# Point mutations in a minibinder against an archaeal cysteine methyltransferase

The target was a cysteine methyltransferase from Archaea.

Target sequence: MSANKKQKVKEKVYFFLKKIPKGKVTTYKAIANACNISPRQVGKILSENPYYNVPCHRVVRSDGNVGGFTWEEKQNQKKKITLLKKEGVNIKGKKILNFKQVFLYP

Starting binder sequence: QTLKEKYKKEMEKFKPYLEKDEDGNESLKSKEETAKAFREYYEGLSDEELLLRLNVLDNHYEDFHHDQANVAYDEAQKILKER

Here is the predicted structure of the unmutated complex.
């Protein structure tokens, strides 16, 4: 994939993510389907996100688990949980309560 | 038993290459040693077996430790390119 094509795919991922409001979440699989790429490619793009206005913390696992989170080049699931709770997402341990009600397709 | 479940179980062999911090976050002890371990294991597999792992790691990424899955993916891909 050329450098220009890779940048266009990143922009598409960011575009769909910006549509996910506070208090809602989406999944790696849902973004992947919307962008016609694999969930692994979504995960790599999110880990490289330099933009504060792209809410990568709102991308979770399809089973309702919060999942991993790259923050300042390190895994920091605690930061992800904190951000989601601050936005009104109900979480116990690592699992989103009422996941189906807060899940949005992009 | 699906391929996803089979390869999740296979990944348990690589748990010793992970470490936990105080908050329970898992990270690679060493990316280089992790890559070496996957390479040693994957070199014994056929092209077809490697391609199946690439597909599962790509499409079921959520179900694996992400850093580990990416190293495994890269090593399997390198072996296929060398062949």
């Amino acid at each position: 994939m050329s450098a220009n094509k890779k940048q266009k795919v990143k922009e598409k991922v960011y575009f769909f993510l910006k549509k996910i409001p506070k208090g809602k979440v989406t999944t790696y699989k849902a973004i992947a389907n919307a962008c016609n790429i694999s969930p692994r490619q979504v995960g790599k793009i999110l880990s490289e996100n330099p933009y504060y206005n792209v809410p990568c913390h709102r991308v979770v696992r399809s089973d309702g688990n919060v999942g991993g989170f790259t923050w300042e080049e390190k895994q920091n699931q605690k930061k992800k949980i904190t951000l989601l709770k601050k936005e009104g997402v109900n979480i116990k341990g690592k699992k989103i309560l009422n996941f189906k009600q807060v899940f949005l397709y992009p | 038993q699906t391929l996803k479940e089979k390869y999740k179980k296979e990944m348990e062999k690589f748990k010793p290459y992970l470490e936990k911090d105080e908050d329970g976050n898992e990270s690679l002890k060493s990316k280089e040693e992790t890559a070496k371990a996957f390479r040693e294991y994957y070199e014994g597999l056929s092209d077809e077996e490697l391609l199946l792992r690439l597909n599962v790691l790509d499409n079921h990424y959520e179900d694996f430790h992400h850093d580990q899955a990416n190293v495994a993916y890269d090593e399997a891909q390198k072996i296929l390119k060398e062949r």

All structures and effects were computed rather than measured, each effect coming from a comparison of predicted interfaces.

## 1. Proline in place of Asp58

Proline in place of binder Asp58 was predicted to be highly unfavorable for binding. In helix 3, the aspartate had rested against target Ser38, hydrogen-bonded to it, and held target Arg40 through a salt bridge and a main-chain hydrogen bond. The candidate could not be placed reliably on the target. Proline lacks both the charge and the backbone NH, and may also have distorted the helix.

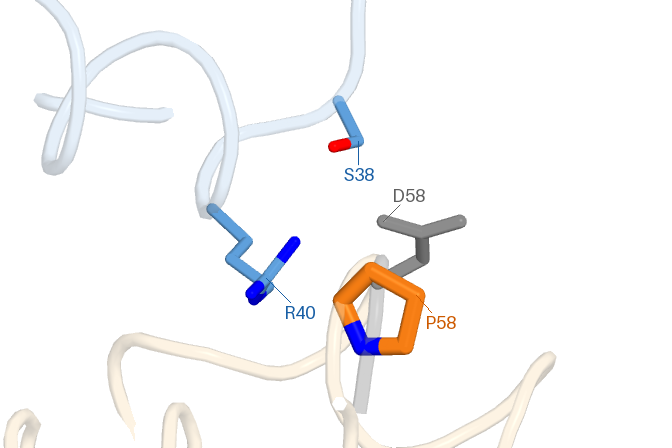
Proline (orange) in place of binder Asp58 (gray), with target Ser38 and Arg40 (blue). Throughout, dashed lines are the polar contacts of just the one model drawn; the text goes by what most predictions agree on, which may be fewer bonds.

## 2. Tyrosine in place of Glu62

When tyrosine was introduced in place of binder Glu62, the prediction was severe impairment of binding. This helix 3 glutamate had nestled among target Tyr28, Arg61 and Ser62, hydrogen-bonding to the target backbone at Tyr28, Lys29 and Ser62. No dependable complex emerged with tyrosine, whose bulky ring presumably could not replace a carboxylate in that polar niche.

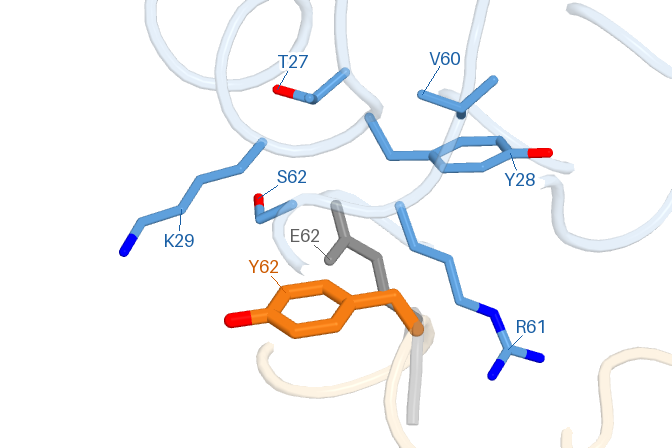
Tyrosine in place of binder Glu62, with target Tyr28, Lys29, Arg61 and Ser62.

## 3. Arginine in place of Tyr73

Introduced into the binder, arginine in place of Tyr73 gave a predicted affinity that was badly compromised. The helix 4 tyrosine had lain against target Arg40, whereas the candidate's binding mode was uncertain. Aromatic rings pair well with arginine, and a second positive charge probably brought repulsion instead.

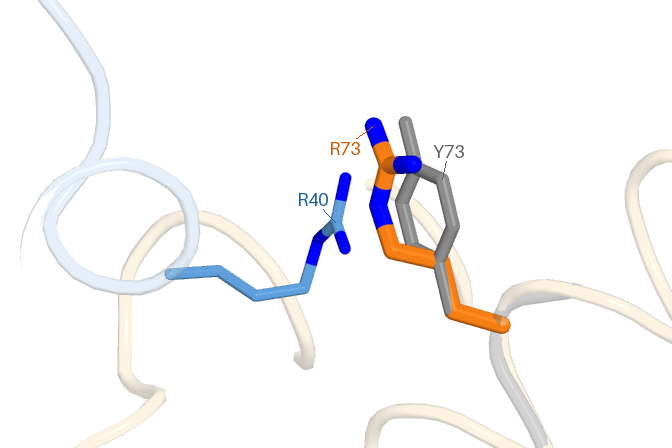
Arginine in place of binder Tyr73, overlaid on the parent pose beside target Arg40.

## 4. Leucine in place of Tyr61

In the prediction, leucine in place of Tyr61 left the binder holding the target far less tightly. From helix 3, the tyrosine had covered target Pro39, Arg40 and Gly43; with leucine, no trustworthy arrangement was found. Hydrophobicity alone seemed insufficient, perhaps because a shorter, branched side chain could not span this patch as a flat ring did.

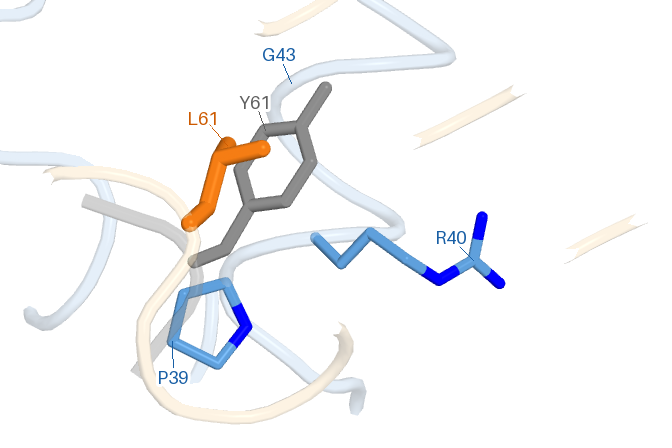
Leucine in place of binder Tyr61, with target Pro39, Arg40 and Gly43.

## 5. Lysine in place of Tyr61

Lysine in place of binder Tyr61 registered as a large loss in predicted affinity. The ring that had met target Pro39, Arg40 and Gly43 was again removed, and the candidate's position was unresolved. Lysine offers length but no flat face, and its charge was probably unwelcome near target Arg40.

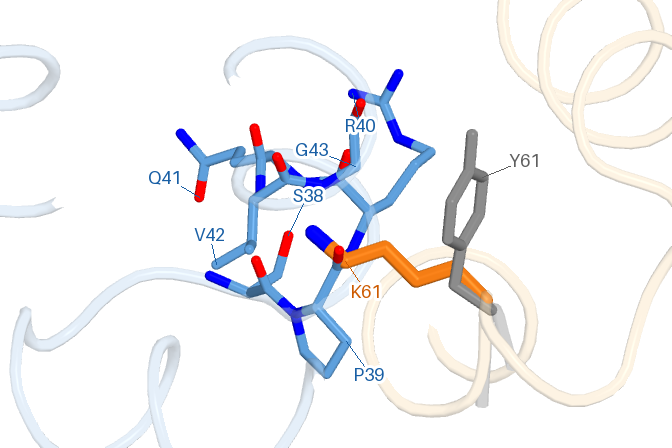
Lysine in place of binder Tyr61, overlaid on the parent pose beside target Ser38 through Gly43.

## 6. Threonine in place of Asp67

The sequence containing threonine in place of binder Asp67 was predicted to bind more loosely. The aspartate, in helix 4, had only grazed target Gln75, yet the candidate yielded no well-defined complex. So marginal a contact did not explain the loss.

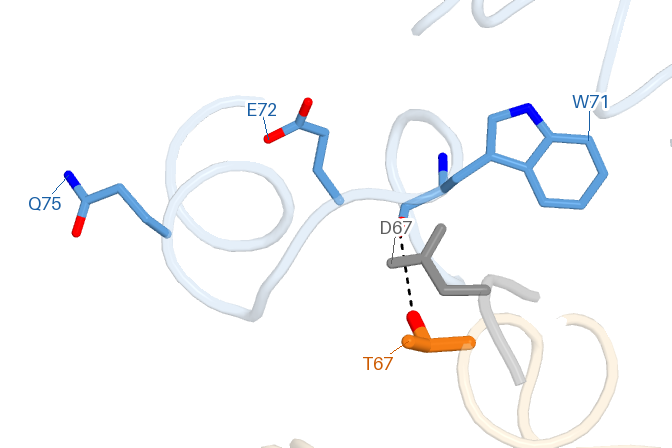
Threonine in place of binder Asp67, with target Trp71, Glu72 and Gln75.

## 7. Tryptophan in place of Tyr73

Tryptophan in place of binder Tyr73 was computed to be favorable for binding. Like tyrosine, it lay against target Arg40, and elsewhere binder Ser27 gained a hydrogen bond to the backbone of target Gln75. The broader, electron-rich indole may have made a better partner for the target arginine, a reading consistent with candidate 3. This candidate became the parent sequence.

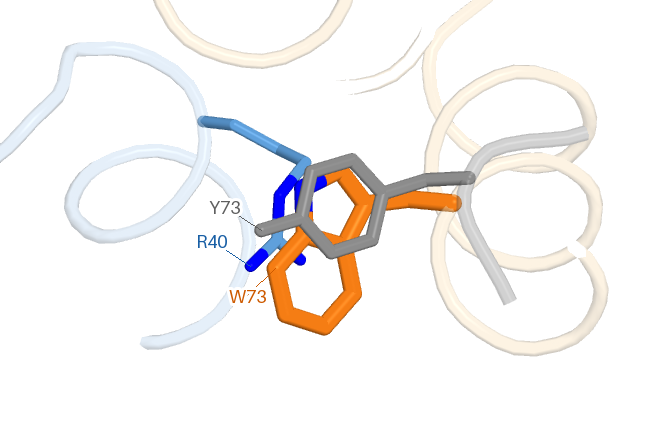
Tryptophan in place of binder Tyr73, with target Arg40.

## 8. Tryptophan in place of Glu62

When tryptophan was introduced in place of binder Glu62, the modelled result was a major impairment of binding. In the parent sequence, the glutamate had hydrogen-bonded to the backbone of target Lys29 and to both the backbone and side chain of target Ser62. The candidate had no credible docked position. As with tyrosine, a large ring appeared ill suited to a site organized around a carboxylate.

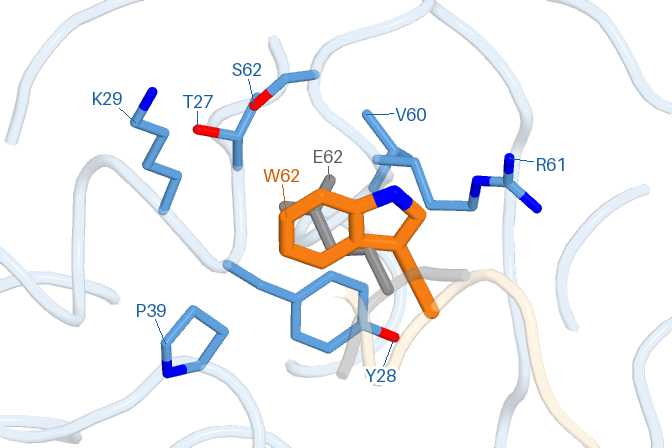
Tryptophan in place of binder Glu62, with target Tyr28, Lys29, Pro39, Arg61 and Ser62.

## 9. Threonine in place of Asn70

Introduced into binder helix 4, threonine in place of Asn70 gave a sharply reduced predicted affinity. The asparagine had hydrogen-bonded to target Arg40, while threonine, probably too short to reach, kept no lasting contact. Hydrogen bonds from binder Ser27 and Asp67 to target Gln75 also disappeared, as did the packing of binder Glu62 against target Ser62, suggesting a wider disturbance.

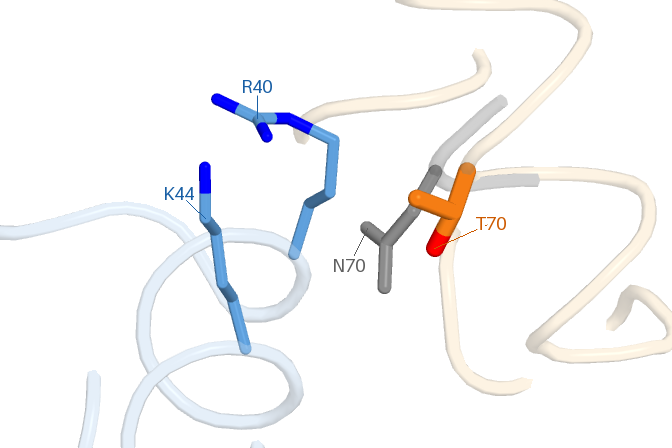
Threonine in place of binder Asn70, with target Arg40 and Lys44.

## 10. Glutamine in place of Glu62

As modelled, glutamine in place of Glu62 left the binder attached much less tightly. The glutamate's hydrogen bonds to target Lys29, Arg61 and Ser62 gave way to a complex too uncertain to interpret. Because glutamine is nearly the same size, bulk alone could not account for the losses at this position. The charged carboxylate, with both oxygens able to accept hydrogen bonds, was the likely requirement.

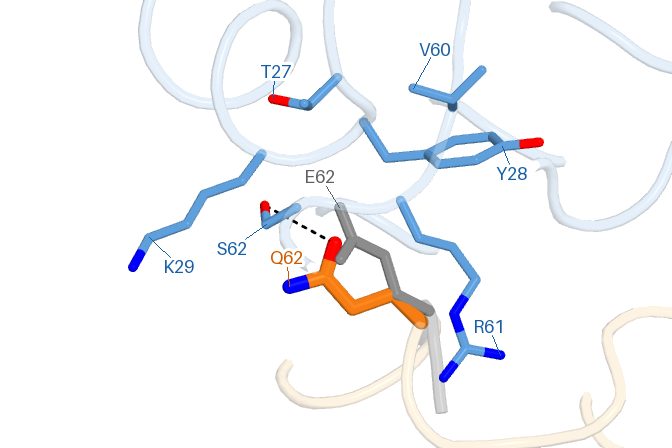
Glutamine in place of binder Glu62, with target Tyr28, Lys29, Arg61 and Ser62.

## 11. Asparagine in place of Ser27

Asparagine in place of binder Ser27 amounted to a gain in predicted affinity. This strand 2 position kept its hydrogen bond to the backbone of target Gln75 and now also fitted against target Lys74 and Gln75. Binder His66 additionally met target Gly68. The longer amide apparently added contact with the target loop without sacrificing the polar link, and it was carried forward with Trp73.

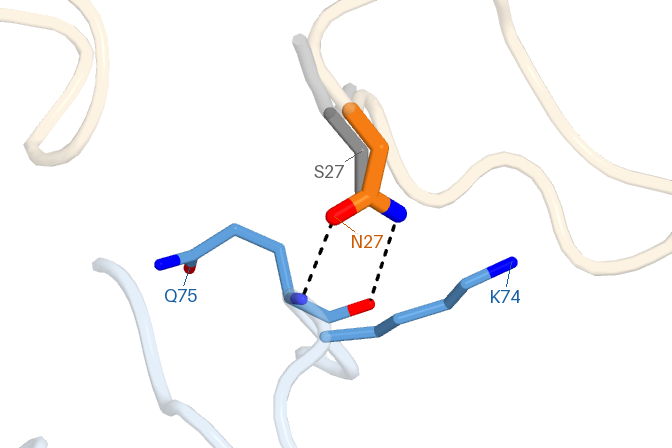
Asparagine in place of binder Ser27, with target Lys74 and Gln75.

## 12. Glutamate in place of His60

The sequence containing glutamate in place of binder His60 was predicted to bind more tightly. The helix 3 histidine had made no persistent contact, whereas glutamate formed a salt bridge with target Lys29. Binder Glu62 also settled against that lysine, although binder His66 lost touch with target Gly68. The new charge pair probably drove the gain, and the mutation joined Asn27 and Trp73 in the parent sequence.

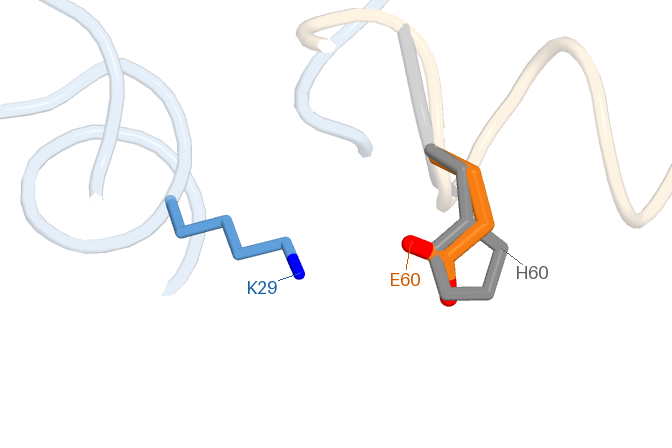
Glutamate in place of binder His60, with target Lys29.

## 13. Serine in place of Asn27

Serine in place of binder Asn27, a return to the starting residue, was predicted to be unfavorable for binding. The asparagine's contacts with target Lys74 and Gln75 vanished, and this time serine did not sustain the backbone hydrogen bond. Binder Asp23 also lost its packing and salt bridge with target Lys78, and binder Asp67 its hydrogen bond to target Gln75. Asparagine thus seemed to steady this whole part of the interface.

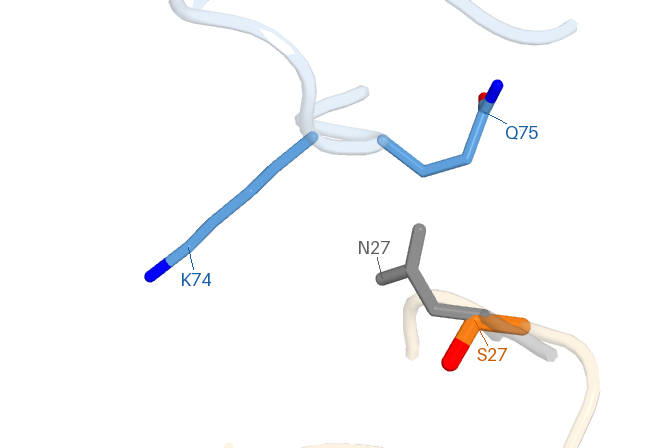
Serine in place of binder Asn27, with target Lys74 and Gln75.

## 14. Glutamate in place of Tyr61

By prediction, glutamate in place of Tyr61 left the binder with a far weaker hold. It still touched target Arg40 but no longer covered target Pro39 or Gly43. Binder Glu60 and Glu62 lost their contacts with target Lys29, while binder His66 gained contacts with target Gly43 and Ser47, hinting at a shifted pose. Even a charge complementary to the arginine apparently could not stand in for the ring.

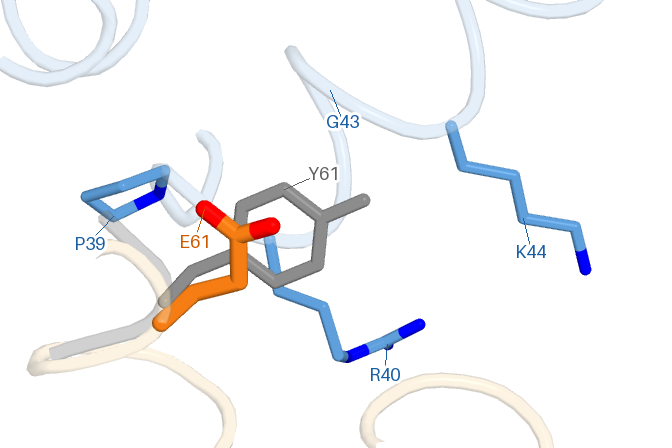
Glutamate in place of binder Tyr61, with target Pro39, Arg40, Gly43 and Lys44.

## 15. Glutamine in place of Asp58

When glutamine was introduced in place of binder Asp58, the computed result was impaired binding. Glutamine preserved the packing against target Ser38 and the main-chain bond with target Arg40, but not the hydrogen bond to the former or the salt bridge to the latter. Among other shifts, binder Asn25 rearranged its contacts, binder Glu62 lost its bond to the target Lys29 backbone, and binder Lys8 approached the like-charged target Arg61. The surviving backbone bond may explain why glutamine cost less than proline.

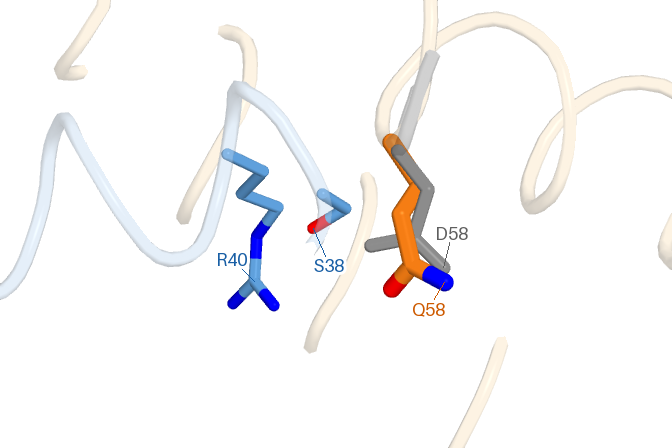
Glutamine in place of binder Asp58, with target Ser38 and Arg40.

## 16. Isoleucine in place of His66

Introduced into binder helix 4, isoleucine in place of His66 gave a greatly diminished predicted affinity. The histidine had leaned on target Tyr28, whereas isoleucine merely brushed target Gln75. Binder Tyr61 picked up contact with target Tyr28 but did not compensate. A flat, polar ring probably matched the target tyrosine better than a branched aliphatic group.

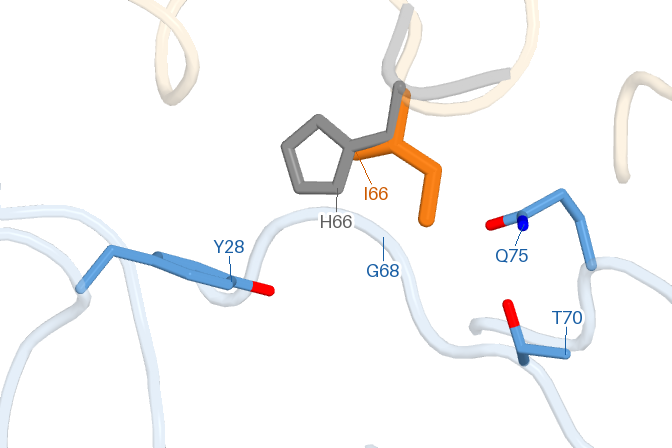
Isoleucine in place of binder His66, with target Tyr28, Gly68, Thr70 and Gln75.

## 17. Glutamate in place of Leu57

In the model, glutamate in place of Leu57 left the binder gripping the target far less tightly. Both residues at this helix 3 position only skimmed target Arg40, and the sole contact lost was the packing of binder Glu62 against target Ser62. The contacts did not account for so large an effect; an added charge may have unsettled the binder's own packing.

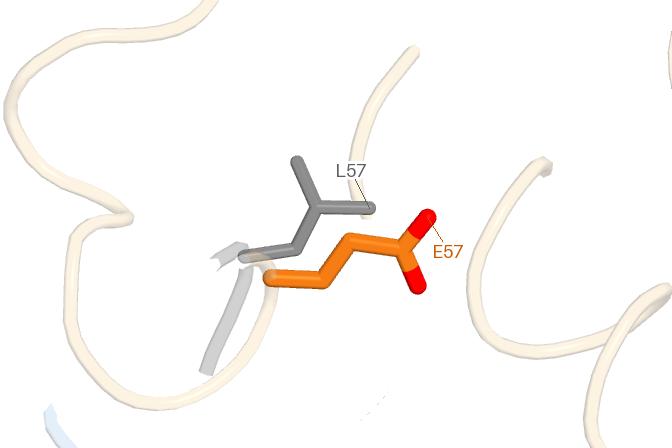
Glutamate in place of binder Leu57, with no target residue near enough to be drawn.

## Final sequence and preferences of the target

Candidate 12 was the best overall, carrying asparagine in place of Ser27, glutamate in place of His60 and tryptophan in place of Tyr73. Its predicted binding was far better than that of the starting sequence, and its interface was modelled with confidence.

Final binder sequence: QTLKEKYKKEMEKFKPYLEKDEDGNENLKSKEETAKAFREYYEGLSDEELLLRLNVLDNEYEDFHHDQANVAWDEAQKILKER

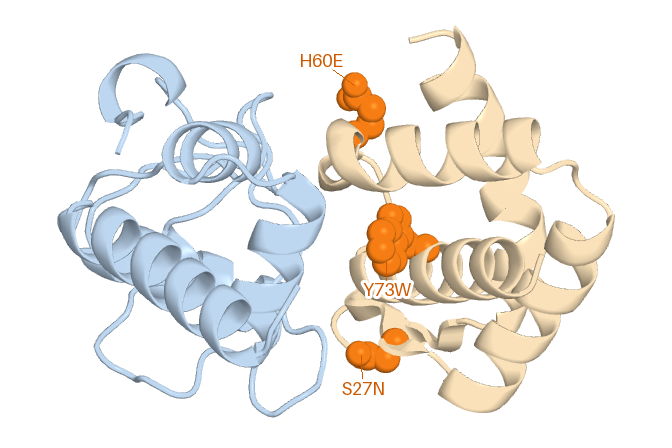
The final complex, with the target in pale blue, the binder in pale orange and the side chains differing from the start as orange spheres.

The predictions favored a binder that met this positively charged surface with well-placed acids and flat rings. Helix 3 supplied Glu62 for the polar niche around target Lys29 and Ser62, Asp58 for target Ser38 and Arg40, and Glu60 for target Lys29. Target Arg40 was further enclosed by the rings of binder Tyr61 and Trp73 and the amide of binder Asn70, while binder His66 lay against target Tyr28. Along target Lys74 to Gln77, binder Asn25 and Asn27 provided packing and hydrogen bonds to the backbone, with asparagine preferred to serine at position 27. Binder Asp23 and Asp63 formed salt bridges with target Lys78 and Arg61, respectively, although these acids, like Asn25, were never mutated.

The predictions argued against replacing binder Glu62, even with glutamine, and against trading the rings at binder positions 61, 66 and 73 for nonaromatic side chains. They also disfavored positive charge near target Arg40, proline or glutamine at binder position 58, threonine at 67 or 70, and glutamate at 57. Acidity alone was not enough: an added glutamate helped where a previously idle position could reach a target lysine, but not where it displaced Tyr61 or Leu57 of the binder.